The surface we are covering belongs to a bacterial multi-ubiquitin domain-containing protein. It spans strands, a helical stretch and loops, with charged side chains scattered among hydrophobic ones. Our binder is an antibody Fv.

Here is the target: MSAGRKIMIYVRGRKHEAQEEQISYDEVVNLGYPNGKHGPLYEYDVTWTDGPRGEEEGILKEGEETKIIEGMRFNVKFTDKS

And here is the starting binder: VH: DVQLQESGPGLVKPSQSLSLTCSVTGYSSSSGNFWNWIRQFPGNKLEWMGYILPSGIILYNPSLKNRVSITRDTSKNQFFLKLNSVTAEDTARYYCTRTQNGLSYWGQGTLVTVSA VL: DIVMTQSQKFMSTSVGDRVSITCKASQNVEFLLAWYQQKPGQSPKLLIYSEDDRYTGVPDRFTGSGSGTDFTLTINNMKSEDLADYFCQQSDDWPFTFGAGTKLELK

Backbone model:
């Protein structure tokens, strides 16, 4: 039996099922760019829309987690600084 | 080192379900790693079946979503595949994999034959 | 689904040769392209991820290159242990998809 509530979210426009009510920066990046580049020359900027009331939009920073709700949308922007 | 080992019945009858376990041993370091099921058909074709993250986020290959479920037991370092209503076309070697910069950790794979 | 095409199913080669294995994506997959090596009786092993990044322990005679839709795995100074099946795989869009593979054989 799956634990917790089933939440549908979007990362880079792709739908994902979440069984937890939180998601980390690292998880969003890996959902947005699976098998992507990592290292000091590469940067991922994560933002959301359609978030909880009072936090409908925001920025998710490295090392952070955020609460998720049904329909929340994450945008992930990759930058190659090399 | 991280090691993955698939286990489960090697022979399944048509219309039944196949159920596989992936057991993970060794060092497991970062959050955000994907736990995948991938199968390889006779003739070498590879098909990604779906994944689960440590947080419980799941995605299935749309071609299989009505038949496939992936679950985990974090207390035992295991994750599971169930594929319902199998036919001979589901005969394949099933791999569990874990992503870290690509599909970098693979089990040895387990052959599942669907036959009457 | 993104279709990954490896147009050559077999390639004949000799030890010491420079070998280029190609893979074409049905749409732009940016840099999200990986290459795997598989020897008989073994699971696939990751060689290259993110188009051109070598996985840990992969010899530098293996190089990856590409242009968003057209990708190449190059083996410089081919060795007998490099005889295997090679698969490309995209991770730009779900589901992940693989090429059908290219088998390197001795001439």
């Amino acid at each position: 039996m799956s634990a917790g509530r089933k939440i549908m979210i979007y990362v880079r426009g792709r739908k994902h099922e979440a069984q937890e009510e939180q998601i980390s920066y690292d998880e969003v990046v890996n959902l947005g760019y699976p098998n992507g580049k990592h290292g000091p020359l590469y940067e991922y900027d994560v933002t959301w829309t359609d978030g909880p009331r009072g936090e409908e939009e925001g920025i998710l920073k490295e090392g952070e987690e955020t609460k998720i709700i049904e329909g929340m949308r994450f945008n992930v922007k990759f930058t190659d600084k090399s | 080192d991280v090691q993955l080992q698939e286990s489960g019945p090697g022979l399944v009858k048509p219309s039944q379900s196949l159920s596989l376990t992936c057991s993970v041993t060794g060092y497991s370091s970062s959050s955000g790693n994907f736990w995948n099921w991938i199968r390889q058909f006779p003739g070498n074709k590879l098909e990604w079946m779906g994944y689960i993250l440590p947080s419980g986020i799941i995605l299935y290959n749309p071609s299989l979503k009505n038949r496939v479920s992936i679950t985990r037991d974090t207390s035992k370092n295991q994750f599971f595949l169930k594929l319902n209503s199998v036919t001979a076309e589901d005969t394949a070697r099933y791999y569990c994999t874990r992503t870290q910069n690509g599909l970098s950790y693979w089990g040895q794979g387990t052959l599942v034959t669907v036959s009457a | 689904d993104i279709v990954m095409t490896q147009s050559q199913k077999f390639m004949s080669t000799s030890v010491g040769d420079r070998v280029s294995i190609t893979c074409k994506a049905s749409q732009n997959v940016e840099f999200l392209l990986a290459w795997y090596q598989q020897k008989p009786g073994q699971s696939p092993k990751l060689l290259i991820y993110s188009e051109d990044d070598r996985y840990t322990g992969v010899p530098d005679r293996f190089t990856g290159s590409g242009s968003g839709t057209d990708f190449t795995l190059t083996i410089n100074n081919m060795k007998s242990e490099d005889l295997a099946d090679y698969f490309c795989q995209q991770s730009d869009d779900w589901p992940f998809t693989f090429g059908a593979g290219t088998k390197l054989e001795l001439k």

Every structure and binding outcome you will meet is computed, and none is measured. Residues are numbered sequentially along each chain, not by an antibody scheme. Each candidate is built on the baseline, the best design up to that point, and compared with it.

## Candidate 1

Introduce light-chain p.Phe96Thr and what you get is a large decline in predicted binding. In the baseline, this CDR-L3 phenylalanine rests against the target's Pro34, a natural partner for an aromatic ring. The variant yields no trustworthy pose, but threonine is probably too small and polar to supply that surface.

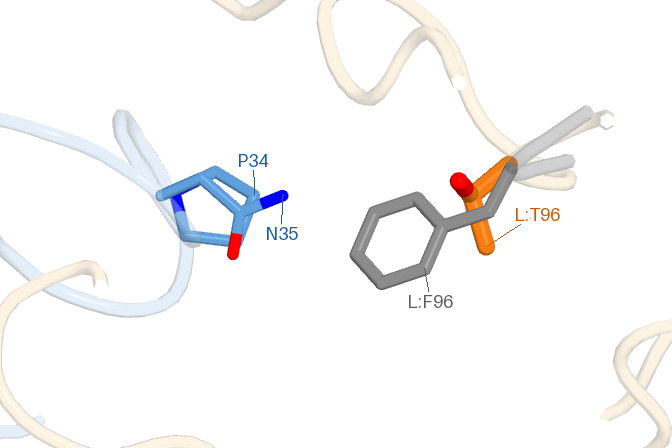
Light-chain p.Phe96Thr beside target Pro34 and Asn35, with the old side chain gray, the new one orange and target residues blue. Throughout, dashed lines are the polar contacts of just the one model drawn; some don't hold up in repeat predictions, and the text doesn't count them.

## Candidate 2

In the heavy-chain p.Ser55Asp + p.Ile58Val variant, the modelled hold on the target is weaker. In CDR-H2, Ser55 hydrogen-bonds to target Glu27, while Ile58 pairs backbones with target Glu17 and touches Gln19. The new complex cannot be placed reliably. Aspartate may be repelled by the glutamate, though we cannot separate that from the shortening at position 58.

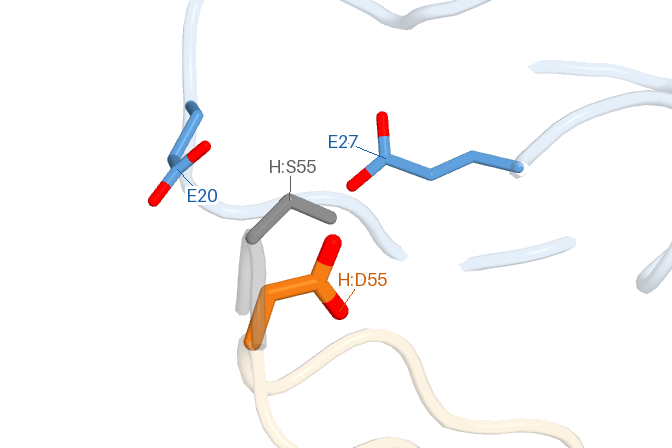
Heavy-chain p.Ser55Asp with target Glu20 and Glu27.

## Candidate 3

Expected effect on affinity, light-chain p.Tyr49His: detrimental. This framework tyrosine only grazes the target's Asn35 and Gly36, and with histidine the docking becomes uncertain. Such light contact hardly explains the loss; perhaps the larger ring supports the neighboring binding loops.

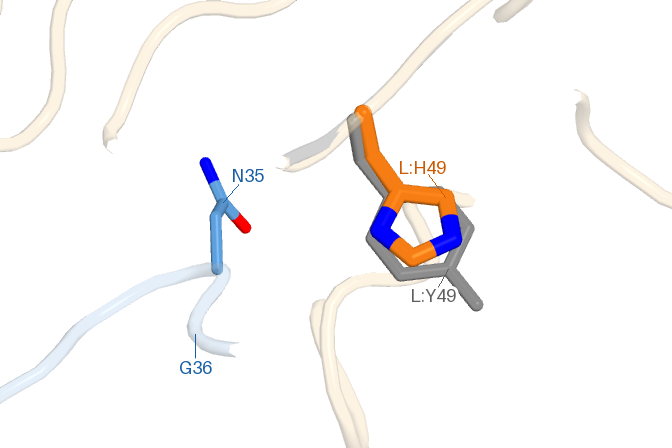
Light-chain p.Tyr49His with target Asn35 and Gly36.

## Candidate 4

The light-chain p.Asp93Phe + p.Phe96Tyr variant is predicted to underperform the baseline by a wide margin. Asp93 lies against target Arg14 and forms a salt bridge that phenylalanine cannot make. At position 96, tyrosine adds a hydroxyl to the ring that meets target Pro34. Either could be costly, and no dependable pose emerges to guide us.

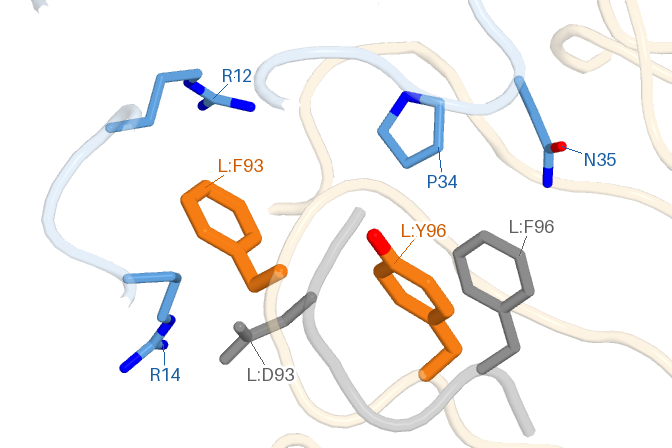
Light-chain p.Asp93Phe + p.Phe96Tyr with target Arg12, Arg14, Pro34 and Asn35.

## Candidate 5

Introduce light-chain p.Ser91Leu and you get an improvement in computed binding. The CDR-L3 serine hydrogen-bonds to the backbone of target Pro34 and touches both that residue and Asn35. Leucine keeps only the packing on Pro34, and elsewhere heavy-chain Ile58 loses touch with target Gln19. Hydrophobic cover for the proline seems worth more than the hydrogen bond. We carry Leu91 forward.

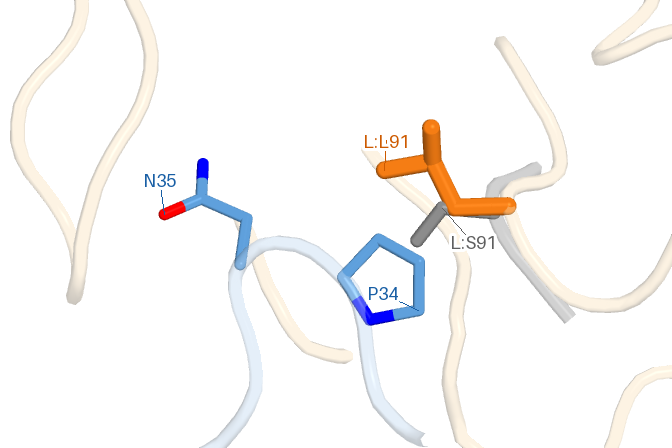
Light-chain p.Ser91Leu with target Pro34 and Asn35.

## Candidate 6

In the heavy-chain p.Gly32Asn + p.Ile57Pro variant, the predicted grip is weaker. Position 32, in CDR-H1, trades a backbone hydrogen bond to target Asn30 for contact with Asp26. Ile57, in CDR-H2, spans the target's His16, Ala18, Ile23 and Leu31, whereas proline reaches only Leu31. Light-chain Asp93 also stops packing against target Arg14. I suspect the uncovered hydrophobic patch, but neither replacement is tested alone.

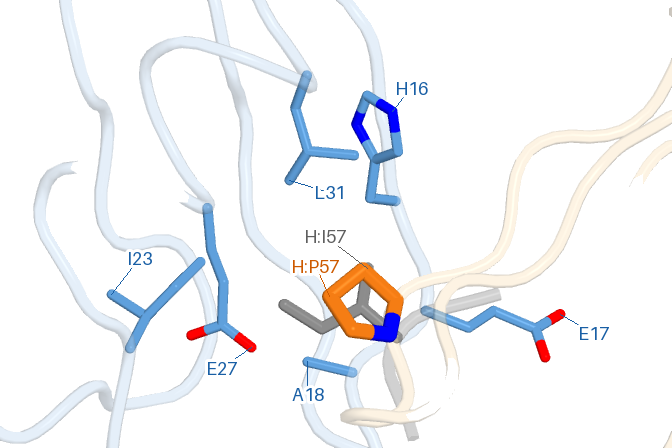
Heavy-chain p.Ile57Pro with target His16, Glu17, Ala18, Ile23, Glu27 and Leu31.

## Candidate 7

Predicted effect on affinity, light-chain p.Asp92Asn: beneficial. In the current baseline, this CDR-L3 aspartate forms salt bridges with target Arg12 and Arg14. Asparagine hydrogen-bonds to Arg12 instead and retains the backbone bond to Arg14, while light-chain Phe31 gains contact with target Gly36. Why give up a charge beside arginines? Possibly a neutral amide costs less to strip of water, while light-chain Asp93 still supplies charge next door. Asn92 joins the baseline.

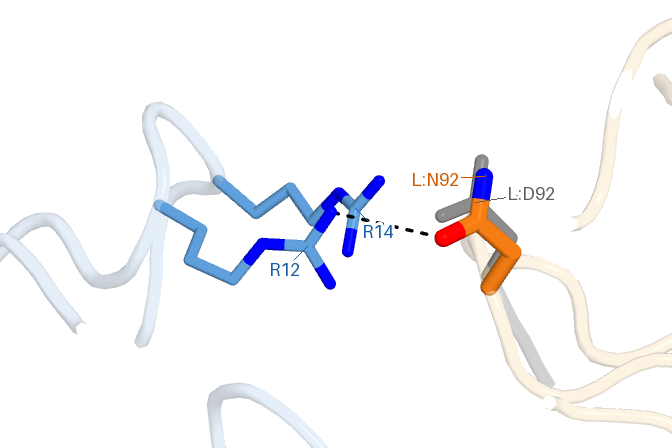
Light-chain p.Asp92Asn with target Arg12 and Arg14.

## Candidate 8

The heavy-chain p.Gly32Ala variant's modelled binding roughly parallels the baseline. The backbone hydrogen bond to target Asn30 gives way to packing against Asp26 and Glu27, and light-chain Phe31 slips off target Gly36. Gains and losses appear to cancel, so glycine stays.

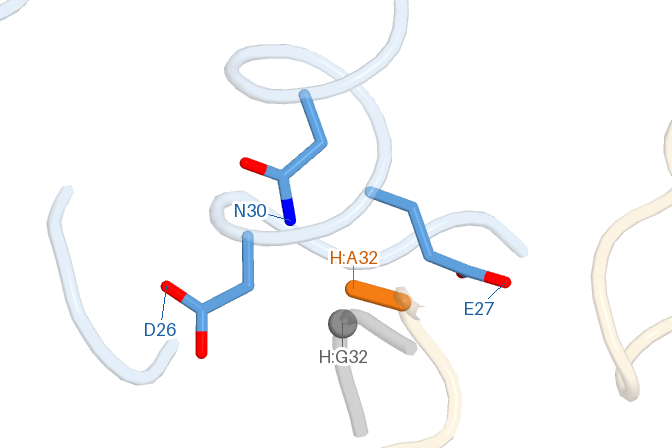
Heavy-chain p.Gly32Ala with target Asp26, Glu27 and Asn30.

## Candidate 9

Introduce heavy-chain p.Ser104Asp + light-chain p.Trp94Tyr and predicted binding declines. Position 104, in CDR-H3, has no lasting target contact either way, and the CDR-L3 tyrosine lies against target Arg14 just as tryptophan does.

The changes are elsewhere. Heavy-chain Asn101 loses its hydrogen bond and packing with target His38. Target Asn35 leaves light-chain Tyr49 and picks up light-chain Leu32, Ser50 and Leu91. That rearrangement may be the cost, but this pair cannot tell us which replacement drives it.

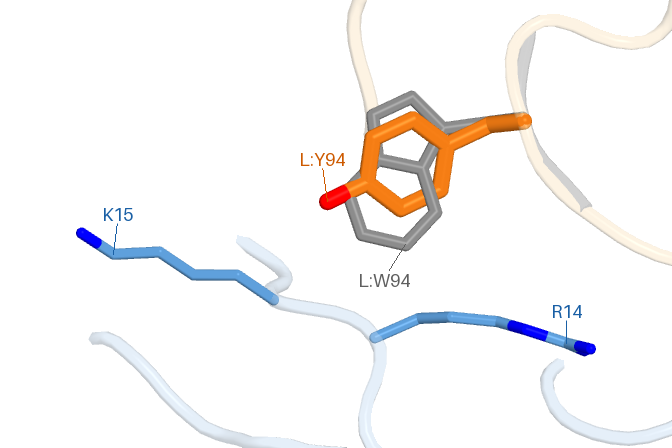
Light-chain p.Trp94Tyr with target Arg14 and Lys15.

## Candidate 10

In the light-chain p.Leu32Ile variant, the computed hold is much weaker. This CDR-L1 leucine sits against target Tyr33 and Pro34, and its isomer gives no credible pose. Isoleucine branches closer to the backbone, so I infer that shape matters here as well as hydrophobicity.

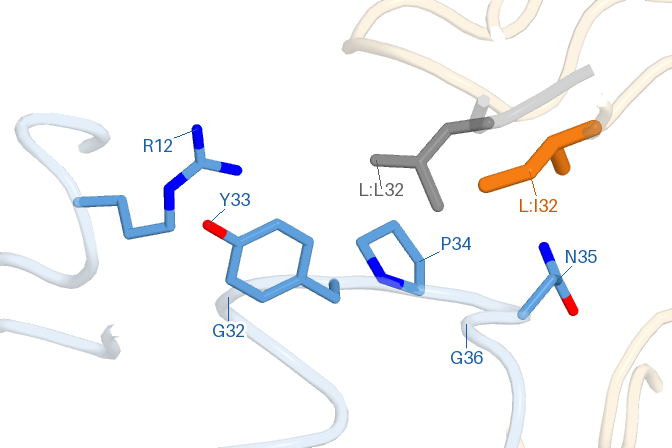
Light-chain p.Leu32Ile with target Arg12, Gly32, Tyr33, Pro34, Asn35 and Gly36.

## Candidate 11

Expected effect on affinity, light-chain p.Tyr49Val: strongly detrimental. The tyrosine by now packs against target Asn35. So does valine, and light-chain Leu91 gains that contact too. But light-chain Ser50 loses its hydrogen bond to the backbone of target Lys37, and light-chain Asn92 its bond to target Arg12. As with histidine, the result suggests that tyrosine helps position its surroundings.

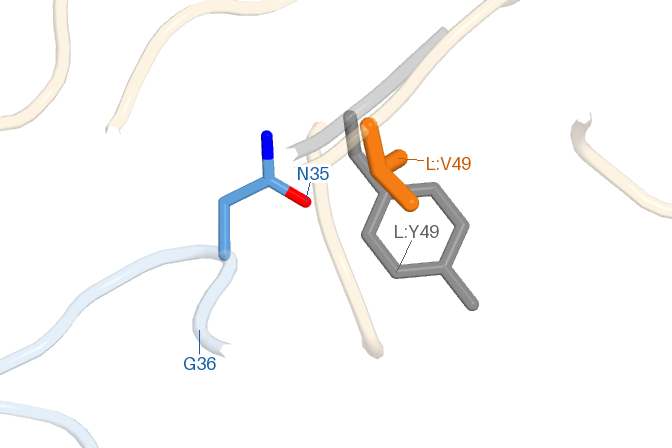
Light-chain p.Tyr49Val with target Asn35 and Gly36.

## Candidate 12

The heavy-chain p.Ile57Trp + light-chain p.Tyr49Leu variant falls far below the baseline in predicted binding, and no convincing complex emerges. Tryptophan may be too bulky for the patch around target Ile23 and Leu31, while leucine again removes the tyrosine beside target Asn35. Either could account for the result.

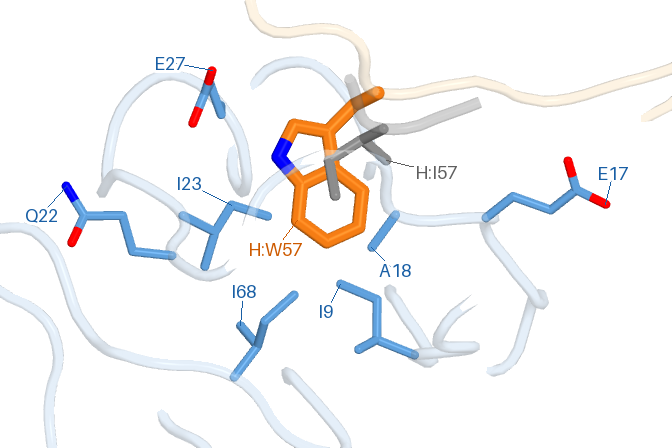
Heavy-chain p.Ile57Trp with target Ile9, Glu17, Ala18, Gln22, Ile23, Glu27 and Ile68.

## Candidate 13

Introduce heavy-chain p.Leu59Gln + light-chain p.Trp94Tyr and what you get is a large improvement in modelled binding. In CDR-H2, leucine's packing on target His16 is exchanged for a glutamine hydrogen bond to the backbone of target Lys15. Tyr94 keeps the contact with target Arg14, and now also packs against and hydrogen-bonds to His16.

Elsewhere, heavy-chain Phe34 reaches target Pro34. Heavy-chain Leu53 and Arg72 let go of target Glu27 and Glu20, respectively, and light-chain Phe31 leaves target Gly36.

Remember that the same tyrosine accompanies a predicted decline in candidate 9, so its partner matters. Perhaps glutamine makes room for it at His16. We keep both replacements.

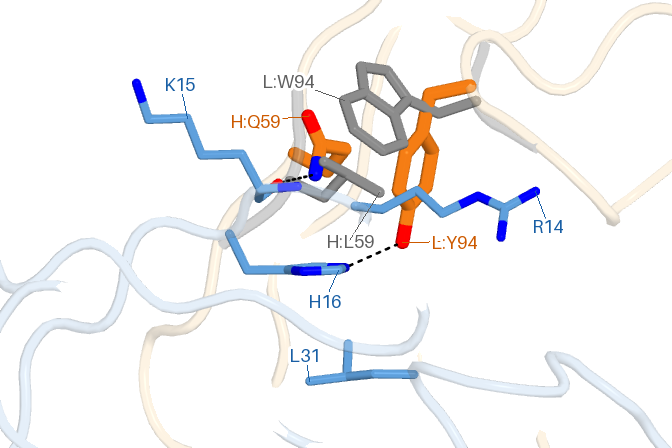
Heavy-chain p.Leu59Gln + light-chain p.Trp94Tyr with target Arg14, Lys15, His16 and Leu31.

## Candidate 14

In the heavy-chain p.Leu103Asp variant, the predicted hold is essentially unchanged. Both side chains merely brush target Asn35, which probably explains why this CDR-H3 position accepts such different chemistry. The baseline stands.

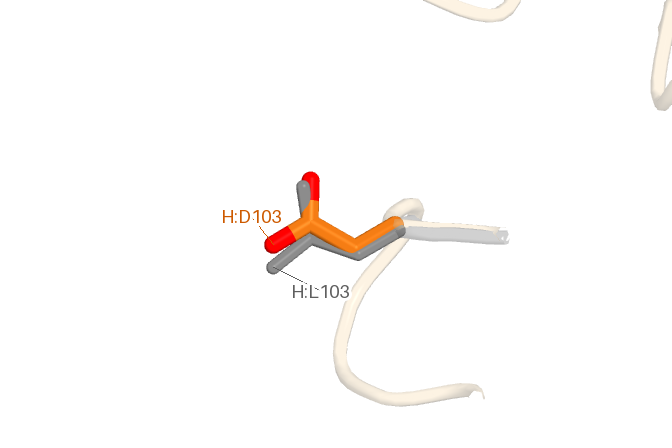
Heavy-chain p.Leu103Asp, with no target residue near enough to draw.

## Candidate 15

Effect on affinity, heavy-chain p.Ser55Gly + p.Leu103Tyr: little or none expected. Glycine gives up the hydrogen bond to target Glu27 and only skims it and Glu20, while Tyr103 remains at the fringe of target Asn35. Heavy-chain Leu53, Ile58 and Arg72 regain their contacts with target Glu27, Gln19 and Glu20, respectively, which may compensate. Neither replacement is kept.

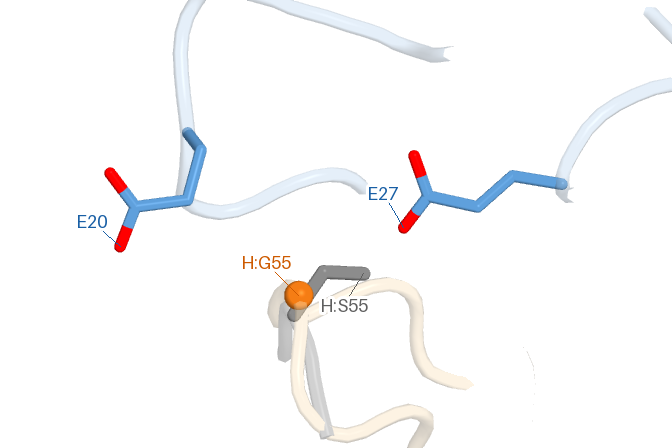
Heavy-chain p.Ser55Gly with target Glu20 and Glu27.

## Candidate 16

The heavy-chain p.Trp35Asn + p.Gln100Tyr variant is predicted to outperform the baseline. Position 35 makes no persistent target contact before or after. In CDR-H3, Gln100 scarcely reaches target Asn30 and Asn35, whereas tyrosine lies against Asp26 and Asn30 and hydrogen-bonds to Asp26.

CDR-H1 engages too: heavy-chain Ser31 bonds to target Ser24 and touches Glu27, and the heavy-chain Gly32 backbone bonds to target Asp26. Heavy-chain Asn101 loses a backbone bond to target Asn35. Tyrosine is the more visible contributor, but position 35 could act indirectly, and both go forward.

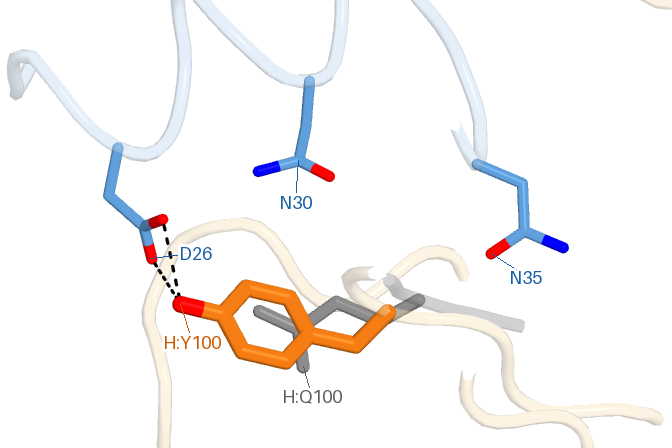
Heavy-chain p.Gln100Tyr with target Asp26, Asn30 and Asn35.

## What this target asks for

Candidate 16 is the best design overall, with a confidently modelled interface and predicted binding far above the start. It carries heavy-chain p.Trp35Asn + p.Leu59Gln + p.Gln100Tyr and light-chain p.Ser91Leu + p.Asp92Asn + p.Trp94Tyr.

Here is its sequence: VH: DVQLQESGPGLVKPSQSLSLTCSVTGYSSSSGNFNNWIRQFPGNKLEWMGYILPSGIIQYNPSLKNRVSITRDTSKNQFFLKLNSVTAEDTARYYCTRTYNGLSYWGQGTLVTVSA VL: DIVMTQSQKFMSTSVGDRVSITCKASQNVEFLLAWYQQKPGQSPKLLIYSEDDRYTGVPDRFTGSGSGTDFTLTINNMKSEDLADYFCQQLNDYPFTFGAGTKLELK

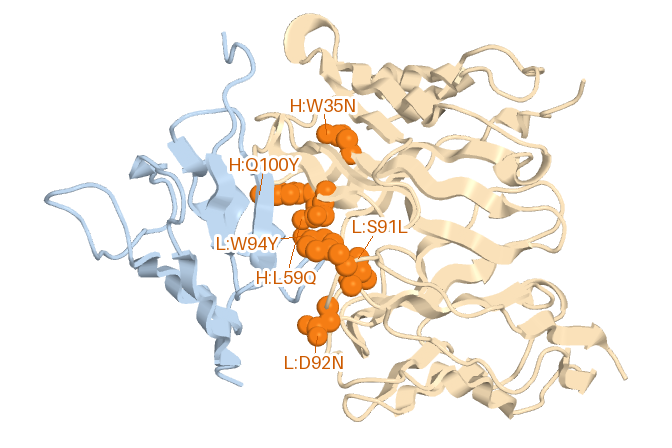
The final complex, with the target pale blue, the binder pale orange and side chains that differ from the start as orange spheres.

The predictions favor well-fitted hydrophobic cover for target Pro34, from light-chain Leu32, Leu91 and Phe96, joined by heavy-chain Phe34. They also favor keeping heavy-chain Ile57 over target Ala18, Ile23 and Leu31, though its alternatives appear only in pairs.

Along the target's Arg12 to His16 stretch, they favor polar partners: neutral light-chain Asn92 beside acidic Asp93, and light-chain Tyr94 together with heavy-chain Gln59. At target Asp26 and Asn30, they favor heavy-chain Tyr100, as tested with heavy-chain Asn35. Light-chain Asp52 and Asp53 form salt bridges with target Lys37 at both start and finish, but their importance is untested.

They argue against replacing light-chain Tyr49, shrinking light-chain Phe96 to threonine or moving the branch of light-chain Leu32, and more tentatively against an acid facing target Glu27. Heavy-chain position 103 looks permissive, with little to gain from the changes tried.